# Minibinder variants against the LRP3 CUB domain

The target was a CUB domain of human low-density lipoprotein receptor-related protein 3 (LRP3).

Target sequence: CSGKLEQHTERRGVIYSPAWPLNYPPGTNCSWYIQGDRGDMITISFRNFDVEESHQCSLDWLLLGPAAPPRQEAFRLCGSAIPPAFISARDHVWIFFHSDASSSGQAQGFRLSYIRG

Starting minibinder: NLARIFREVRRIARRGDADAAMRELARLLTENGYRVELLMELPGEASEYPDNPYFTDAEEFLRKLRPIERLLEAGQPVVFWFKGSLYRIARRQ

The predicted pose of the binder on its target:
């Protein structure tokens, strides 16, 4: 994590929060980029999701969006409910995870899978 | 009866009218036991241009209908963008 971009071009794959299956550490920034072929849509599904809840997901969050850097209009996620499957707007998707320095260390994070086609 | 719904929605989208196709998708799903919820709406002007990352024309919407249908057939809720609007579809419990 720590400023490293993981690039994904496979037709399917799995992405984990830092330290998975252990709880994610505070103070992290992680980026992933999934690139499909022209005409692809990318479907992201969650098997596990527990990102410490905060007002408007302002502290710890996972964000799925078509642009880097992250924008306010992107879809932010936090809490412990499994998010619905997400279909990308384009043939690519940026995924960003941020844990704040104040994070409790008590949430496990996420395990997501993606498939493009 | 998702197959009937998606067949009709595709027919409208093939005519080039993405807005009508999306409205019909929402109407038919709502009448058939689904909840279609608007989660977020970005300023509309930015979403109307092709170089906007949230732009959706009828051709793109047609491609999006397949994974939406598959997820709903599997009993899964789905979230997707249509022209700067973020929708959630799930079976009503």
């Amino acid at each position: 994590c720590s400023g490293k971009l993981e690039q994904h071009t496979e037709r399917r794959g799995v992405i984990y929060s830092p330290a998975w299956p252990l709880n994610y550490p505070p103070g992290t920034n992680c980026s992933w980029y999934i690139q499909g072929d022209r005409g692809d849509m990318i479907t992201i599904s969650f098997r596990n999701f527990d990102v410490e809840e905060s007002h408007q997901c302002s502290l710890d969050w996972l964000l799925l969006g078509p642009a880097a850097p992250p924008r306010q209009e992107a879809f932010r996620l936090c809490g412990s409910a499994i998010p619905p499957a997400f279909i990308s707007a384009r043939d690519h998707v940026w995924i960003f995870f941020h844990s704040d320095a104040s994070s409790s260390g008590q949430a496990q994070g996420f395990r997501l899978s993606y498939i493009r086609g | 009866n998702l197959a009937r719904i998606f067949r009709e929605v595709r027919r409208i989208a093939r005519r080039g009218d993405a807005d009508a196709a999306m409205r019909e998708l929402a109407r038919l799903l709502t009448e058939n036991g689904y909840r279609v919820e608007l989660l977020m709406e970005l300023p509309g002007e930015a979403s109307e241009y092709p170089d906007n990352p949230y732009f959706t024309d009828a051709e793109e919407f047609l491609r999006k209908l397949r994974p939406i249908e598959r997820l709903l057939e599997a009993g899964q809720p789905v979230v997707f963008w249509f022209k700067g609007s973020l929708y959630r579809i799930a079976r009503r419990q």

All structures and effects on binding described here were computed, not measured.

Variant 1. Changing binder Arg63 to Ile and Pro77 to Phe in the starting design, the first parent sequence, gave a large predicted loss. Arg63, in helix 3, had rested against target Gly39, while loop residue Pro77 had packed on target Pro84 and formed a backbone hydrogen bond with Ala85. No reliable complex emerged, perhaps because removing proline loosened that backbone pairing.

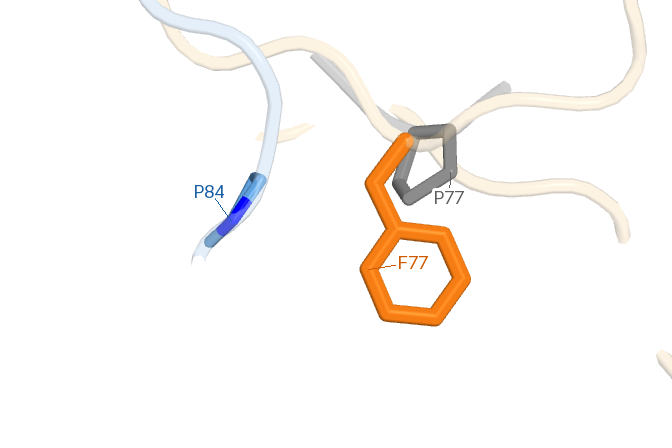
Pro77 to Phe near target Pro84, with the old side chain gray, the new one orange and target residues blue. These views use one predicted model apiece and draw its polar contacts as dashes; the discussion ignores those that don't recur across predictions.

Variant 2. Leu39 to Glu, Arg63 to Ser and Val78 to Ala were together predicted to impair binding severely. Leu39 in strand 1 had contacted target Phe75, and Val78 in strand 2 had met target Ile87. The binder could not be placed confidently. A charge beside an aromatic ring and reduced hydrophobic cover were both plausible costs.

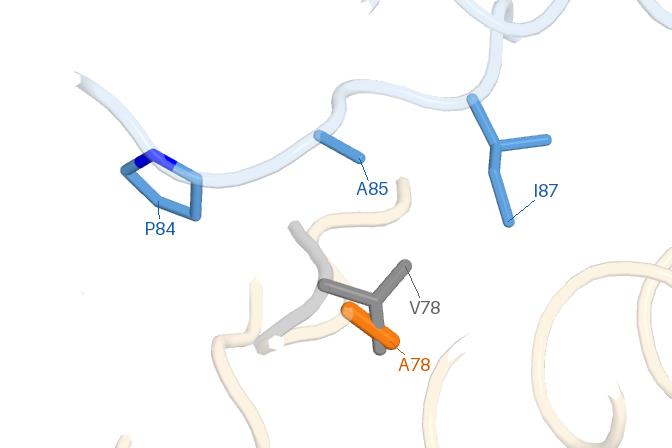
Val78 to Ala, overlaid on the earlier pose, with target Pro84, Ala85 and Ile87.

Variant 3. A large predicted loss followed Leu39 to Phe with Phe80 to Met, and the binding mode became uncertain. Phe80, in strand 2, had only grazed target Ile87, so it may have mattered more to the binder's fold. A ring at position 39 may also have crowded target Phe75.

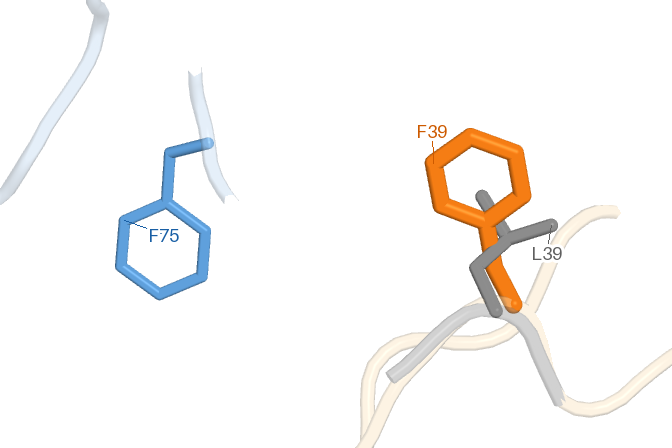
Leu39 to Phe beside target Phe75.

Variant 4. Glu60 to Met and Arg63 to Phe, both in helix 3, were predicted to impair binding greatly. No dependable pose was found. Methionine could not reproduce the salt bridge from Glu60 to target Arg90, a likely cost, though neither substitution was tested alone.

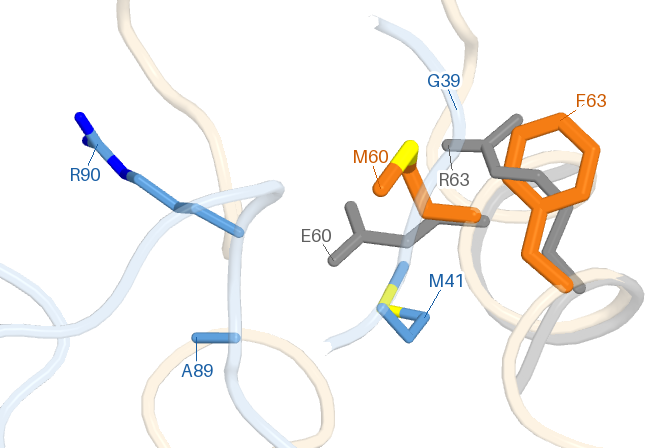
Glu60 to Met and Arg63 to Phe, with target Gly39, Met41, Ala89 and Arg90.

Variant 5. Lys64 to Phe with Leu71 to Ser produced a large predicted loss and no trustworthy complex. These helix 3 residues had covered target Met41 and target Ala85 and Ile87, respectively. Serine probably offered too little nonpolar surface, and the rigid ring may have fitted poorly.

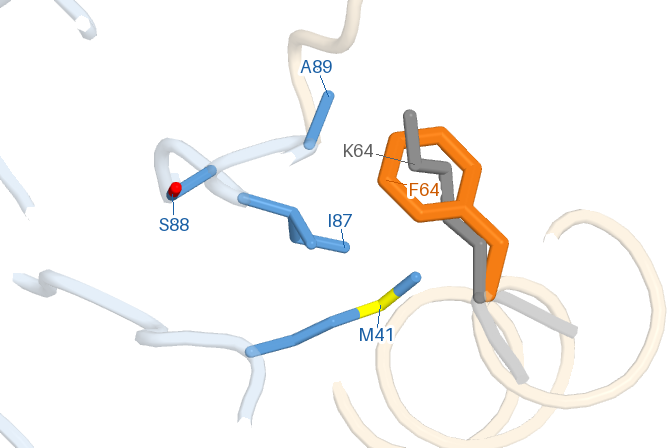
Lys64 to Phe, with target Met41, Ile87, Ser88 and Ala89.

Variant 6. Leu42 to Phe, Phe55 to His and Phe80 to Arg were predicted to impair binding. The original residues had merely brushed target Glu73, Arg90 and Ile87, respectively, so their contacts did little to explain why the pose became unreliable.

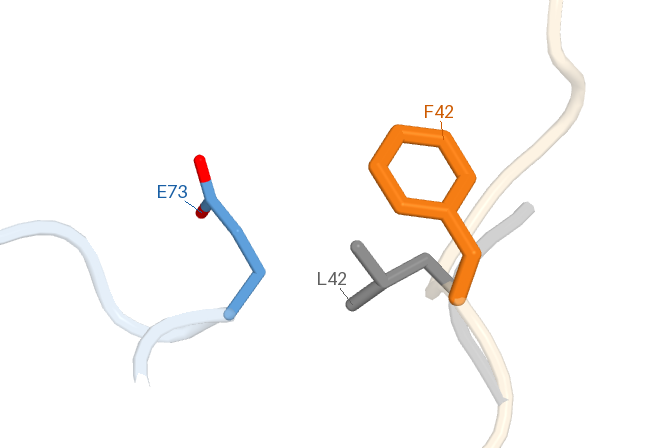
Leu42 to Phe, overlaid on the earlier pose, near target Glu73.

Variant 7. Pairing Phe80 to Lys with Arg88 to Val brought a large predicted loss, with no convincing pose. Arg88, in strand 3, had made only marginal contact with target Pro84. Every replacement of Phe80 had accompanied a loss, hinting at a structural role, but always alongside other substitutions.

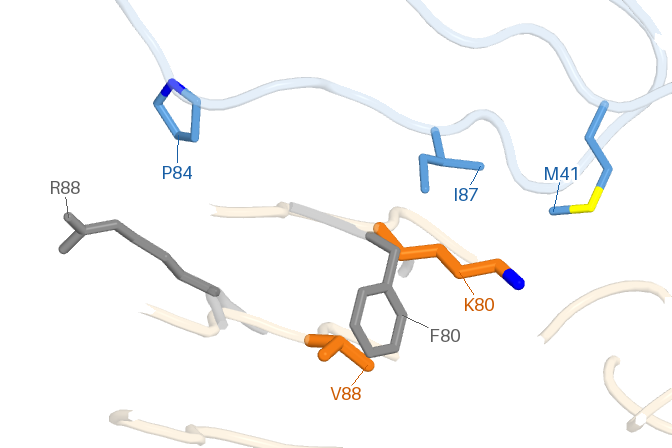
Phe80 to Lys and Arg88 to Val, with target Met41, Pro84 and Ile87.

Variant 8. Leu39 to Ala and Glu41 to Pro yielded a predicted gain, and this variant became the parent sequence. Ala39 gave up the contact with target Phe75, and neither residue at loop position 41 touched the target consistently. The binder shifted, bringing its Tyr49, Tyr54 and Phe55 against target Ala89, Arg38 and Gly39, respectively. Binder Pro53 and Tyr54 left target Pro66, and Asn52 lost its backbone hydrogen bond to target Arg90. The benefit seemed to come indirectly from this repositioning.

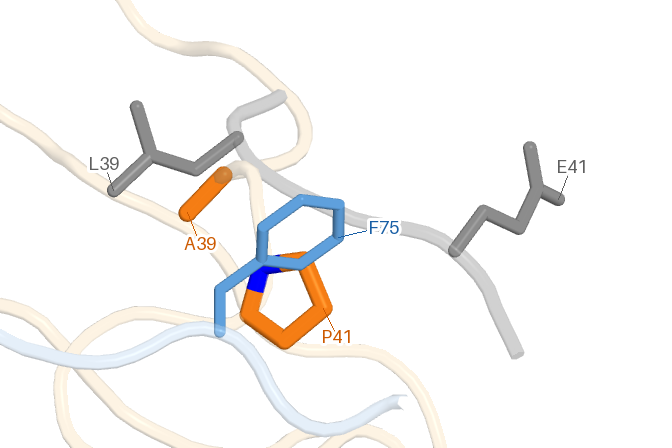
Leu39 to Ala and Glu41 to Pro, with target Phe75.

Variant 9. Tyr49 to Arg with Leu86 to Val was predicted to impair binding sharply. Loop residue Tyr49 had packed on target Ala89 and Arg90 and hydrogen-bonded to the latter. Arg49 made no lasting contact, possibly through charge repulsion, and binder Pro50 and Glu60 also lost their bonds to Arg90. In strand 3, Val86 lost leucine's faint contact with target Phe86.

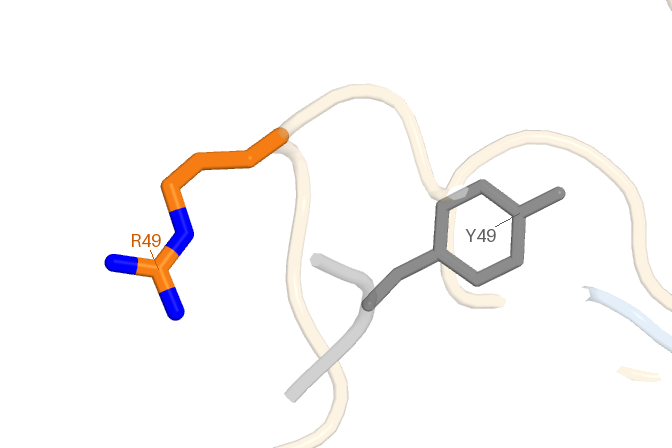
Tyr49 to Arg, with the old binder overlaid on the new pose and no target residue close enough to draw.

Variant 10. Arg63 to Lys and Gln76 to Thr left predicted binding essentially unchanged, and the parent sequence was retained. Lysine, also long and positive, preserved the hydrogen bond to the backbone of target Gly39 and added packing on Met41. Loop position 76 remained peripheral, skimming target Ala85 but no longer Ser45.

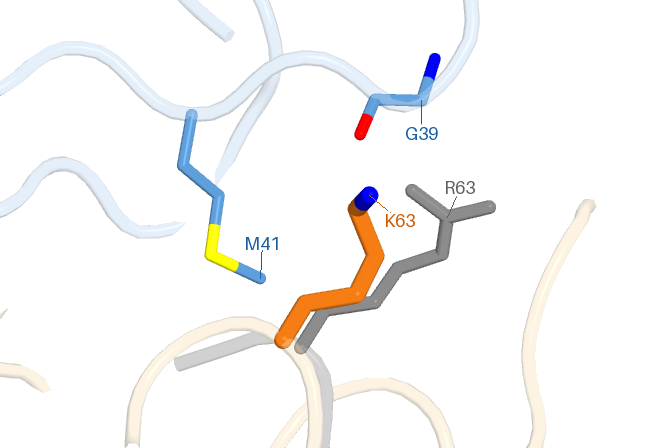
Arg63 to Lys, with target Gly39 and Met41.

Variant 11. A predicted loss came from Pro41 to Lys, Glu45 to Ser and Pro67 to Asp. Loop positions 41 and 45 had no stable target contact before or after. In helix 3, Pro67 had packed on target Ile87, whereas aspartate, probably ill-suited to that hydrophobic surface, scarcely reached Ile87 or Thr43. The backbone hydrogen bond to target Arg90 passed from binder Pro50 to Asp51 and Asn52, while Tyr49 and Tyr54 left target Ala89 and Arg38.

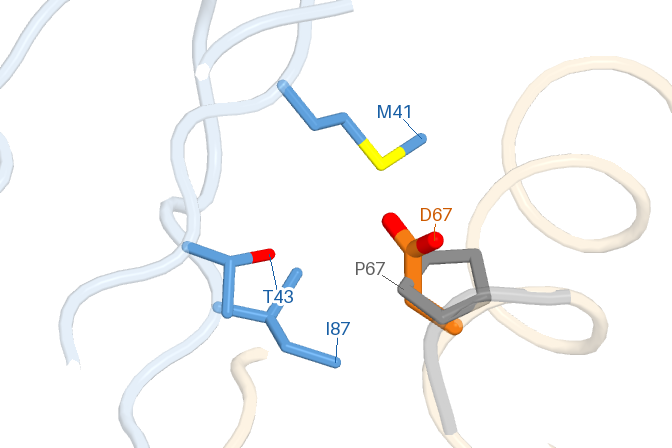
Pro67 to Asp, with target Met41, Thr43 and Ile87.

Variant 12. Asn52 to Ile alone caused a large predicted loss. Asparagine had packed on target Arg90, but isoleucine did not stay in contact. The bonds from binder Pro50 and Glu60 to Arg90 vanished, as did Tyr49's packing on target Ala89, suggesting that Asn52 helped organize this loop.

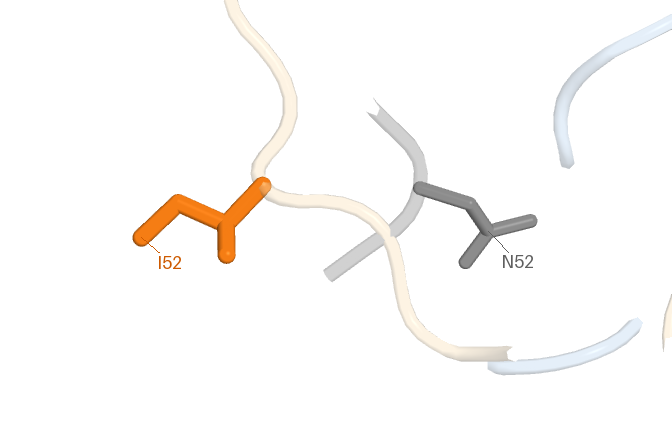
Asn52 to Ile, with the old binder overlaid on the new pose and no target residue near enough to show.

Variant 13. Pro50 to Asp, Asn52 to His and Val79 to Tyr were predicted to impair binding heavily, leaving no credible pose. The first two altered the loop holding target Arg90. Val79, in strand 2, had packed on target Pro84 and paired its backbone with Ala85 and Ile87, where tyrosine may have been too bulky.

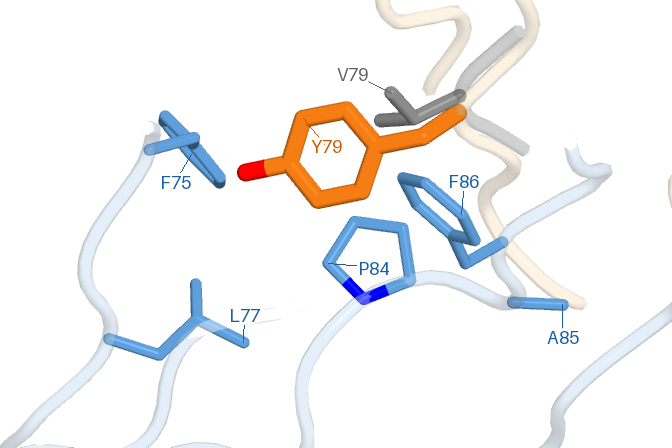
Val79 to Tyr, with target Phe75, Leu77, Pro84, Ala85 and Phe86.

Variant 14. Lys64 to Leu was predicted to improve binding and was carried into the parent sequence. Leucine kept the contact with target Met41 and also reached Ile87, apparently suiting this nonpolar patch better than a charged residue. Binder Tyr54 gained a hydrogen bond to target Asp91, while Tyr49 and Trp81 withdrew from target Ala89.

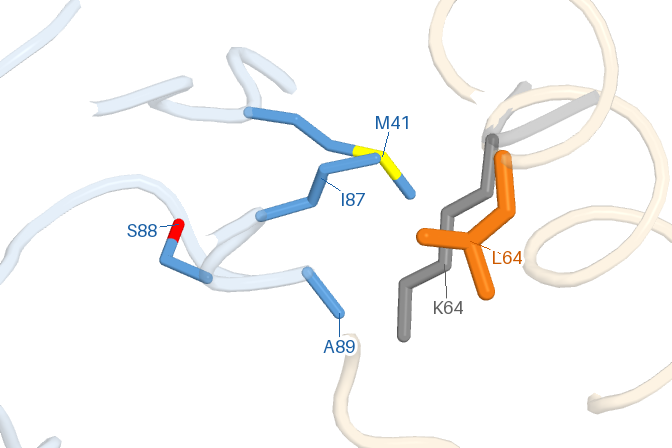
Lys64 to Leu, with target Met41, Ile87, Ser88 and Ala89.

Variant 15. Asn52 to Asp resulted in a large predicted loss. Aspartate still packed on target Arg90, but binder Tyr54 lost its hydrogen bond to target Asp91. These contacts hardly explained the size of the effect, though the loop may have needed asparagine's neutral amide.

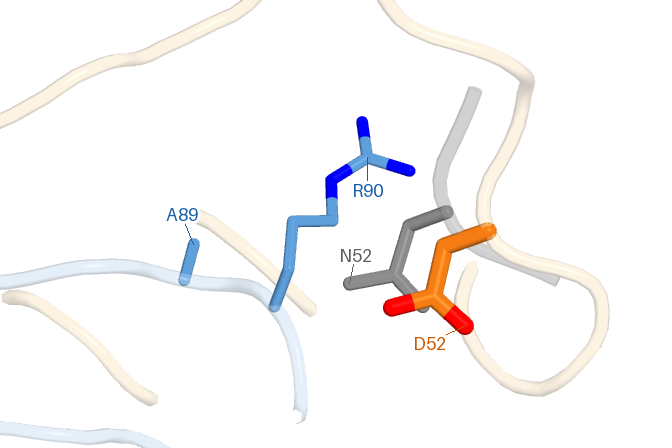
Asn52 to Asp, with target Ala89 and Arg90.

Variant 16. Leu71 to His, Val79 to Leu and Trp81 to Phe together gave a large predicted gain and were kept. His71 retained target Ile87 but released Ala85. Leu79 preserved the backbone pairing and Pro84 contact, exchanging target Phe75 for Phe86. Further along strand 2, Phe81 kept target Phe86 and traded Glu73 for Gly65, Pro66 and Phe75, suggesting that the smaller ring nested better. Binder Ala39 and Pro41 now met target Phe75, and Glu45 met target Gln72, although Tyr54 and Phe55 lost target Asp91 and Gly39. No substitution could be credited individually.

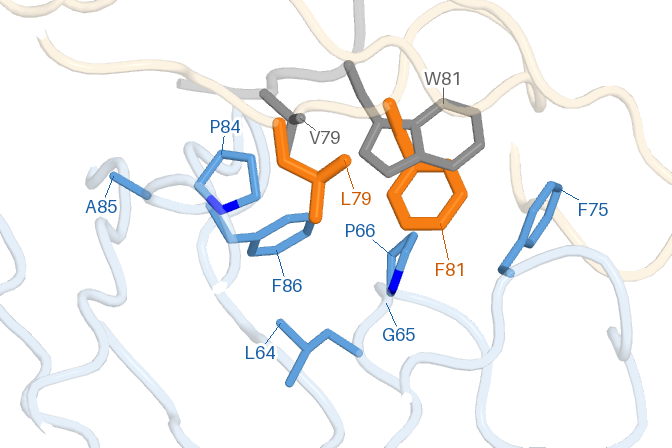
Trp81 to Phe and Val79 to Leu, with target Leu64, Gly65, Pro66, Phe75, Pro84, Ala85 and Phe86.

Variant 16 was the best overall, with a confidently modelled interface and a large predicted gain over the start. It carried Ala39, Pro41, Leu64, His71, Leu79 and Phe81.

Final sequence: NLARIFREVRRIARRGDADAAMRELARLLTENGYRVELAMPLPGEASEYPDNPYFTDAEEFLRLLRPIERHLEAGQPVLFFFKGSLYRIARRQ

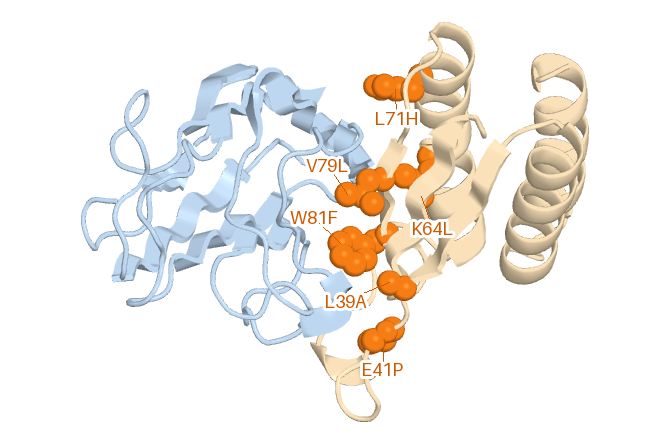
The final complex, with the target pale blue, the binder pale orange and side chains differing from the start as orange spheres.

The predictions favored a binder whose residues 77 and 79 paired with the target backbone at Ala85 and Ile87, flanked by hydrophobic side chains. Binder Leu64, Pro67, Val78 and Phe80 covered target Ile87, with Leu64 also on Met41. Leu79 and Phe81 met target Phe86, and Phe81, small Ala39 and Pro41 surrounded target Phe75.

On the polar side, they favored holding target Arg90 with binder Tyr49, the Pro50 backbone, Asn52 and acidic Glu60, and offering arginine or lysine at position 63 to the target Gly39 backbone. The clearest thing to avoid was replacing Asn52. Combined substitutions also cautioned, less firmly, against charges at binder positions 39, 49, 67 and 80, aromatic rings at 39, 64 and 79, and removal of Glu60 or Pro77.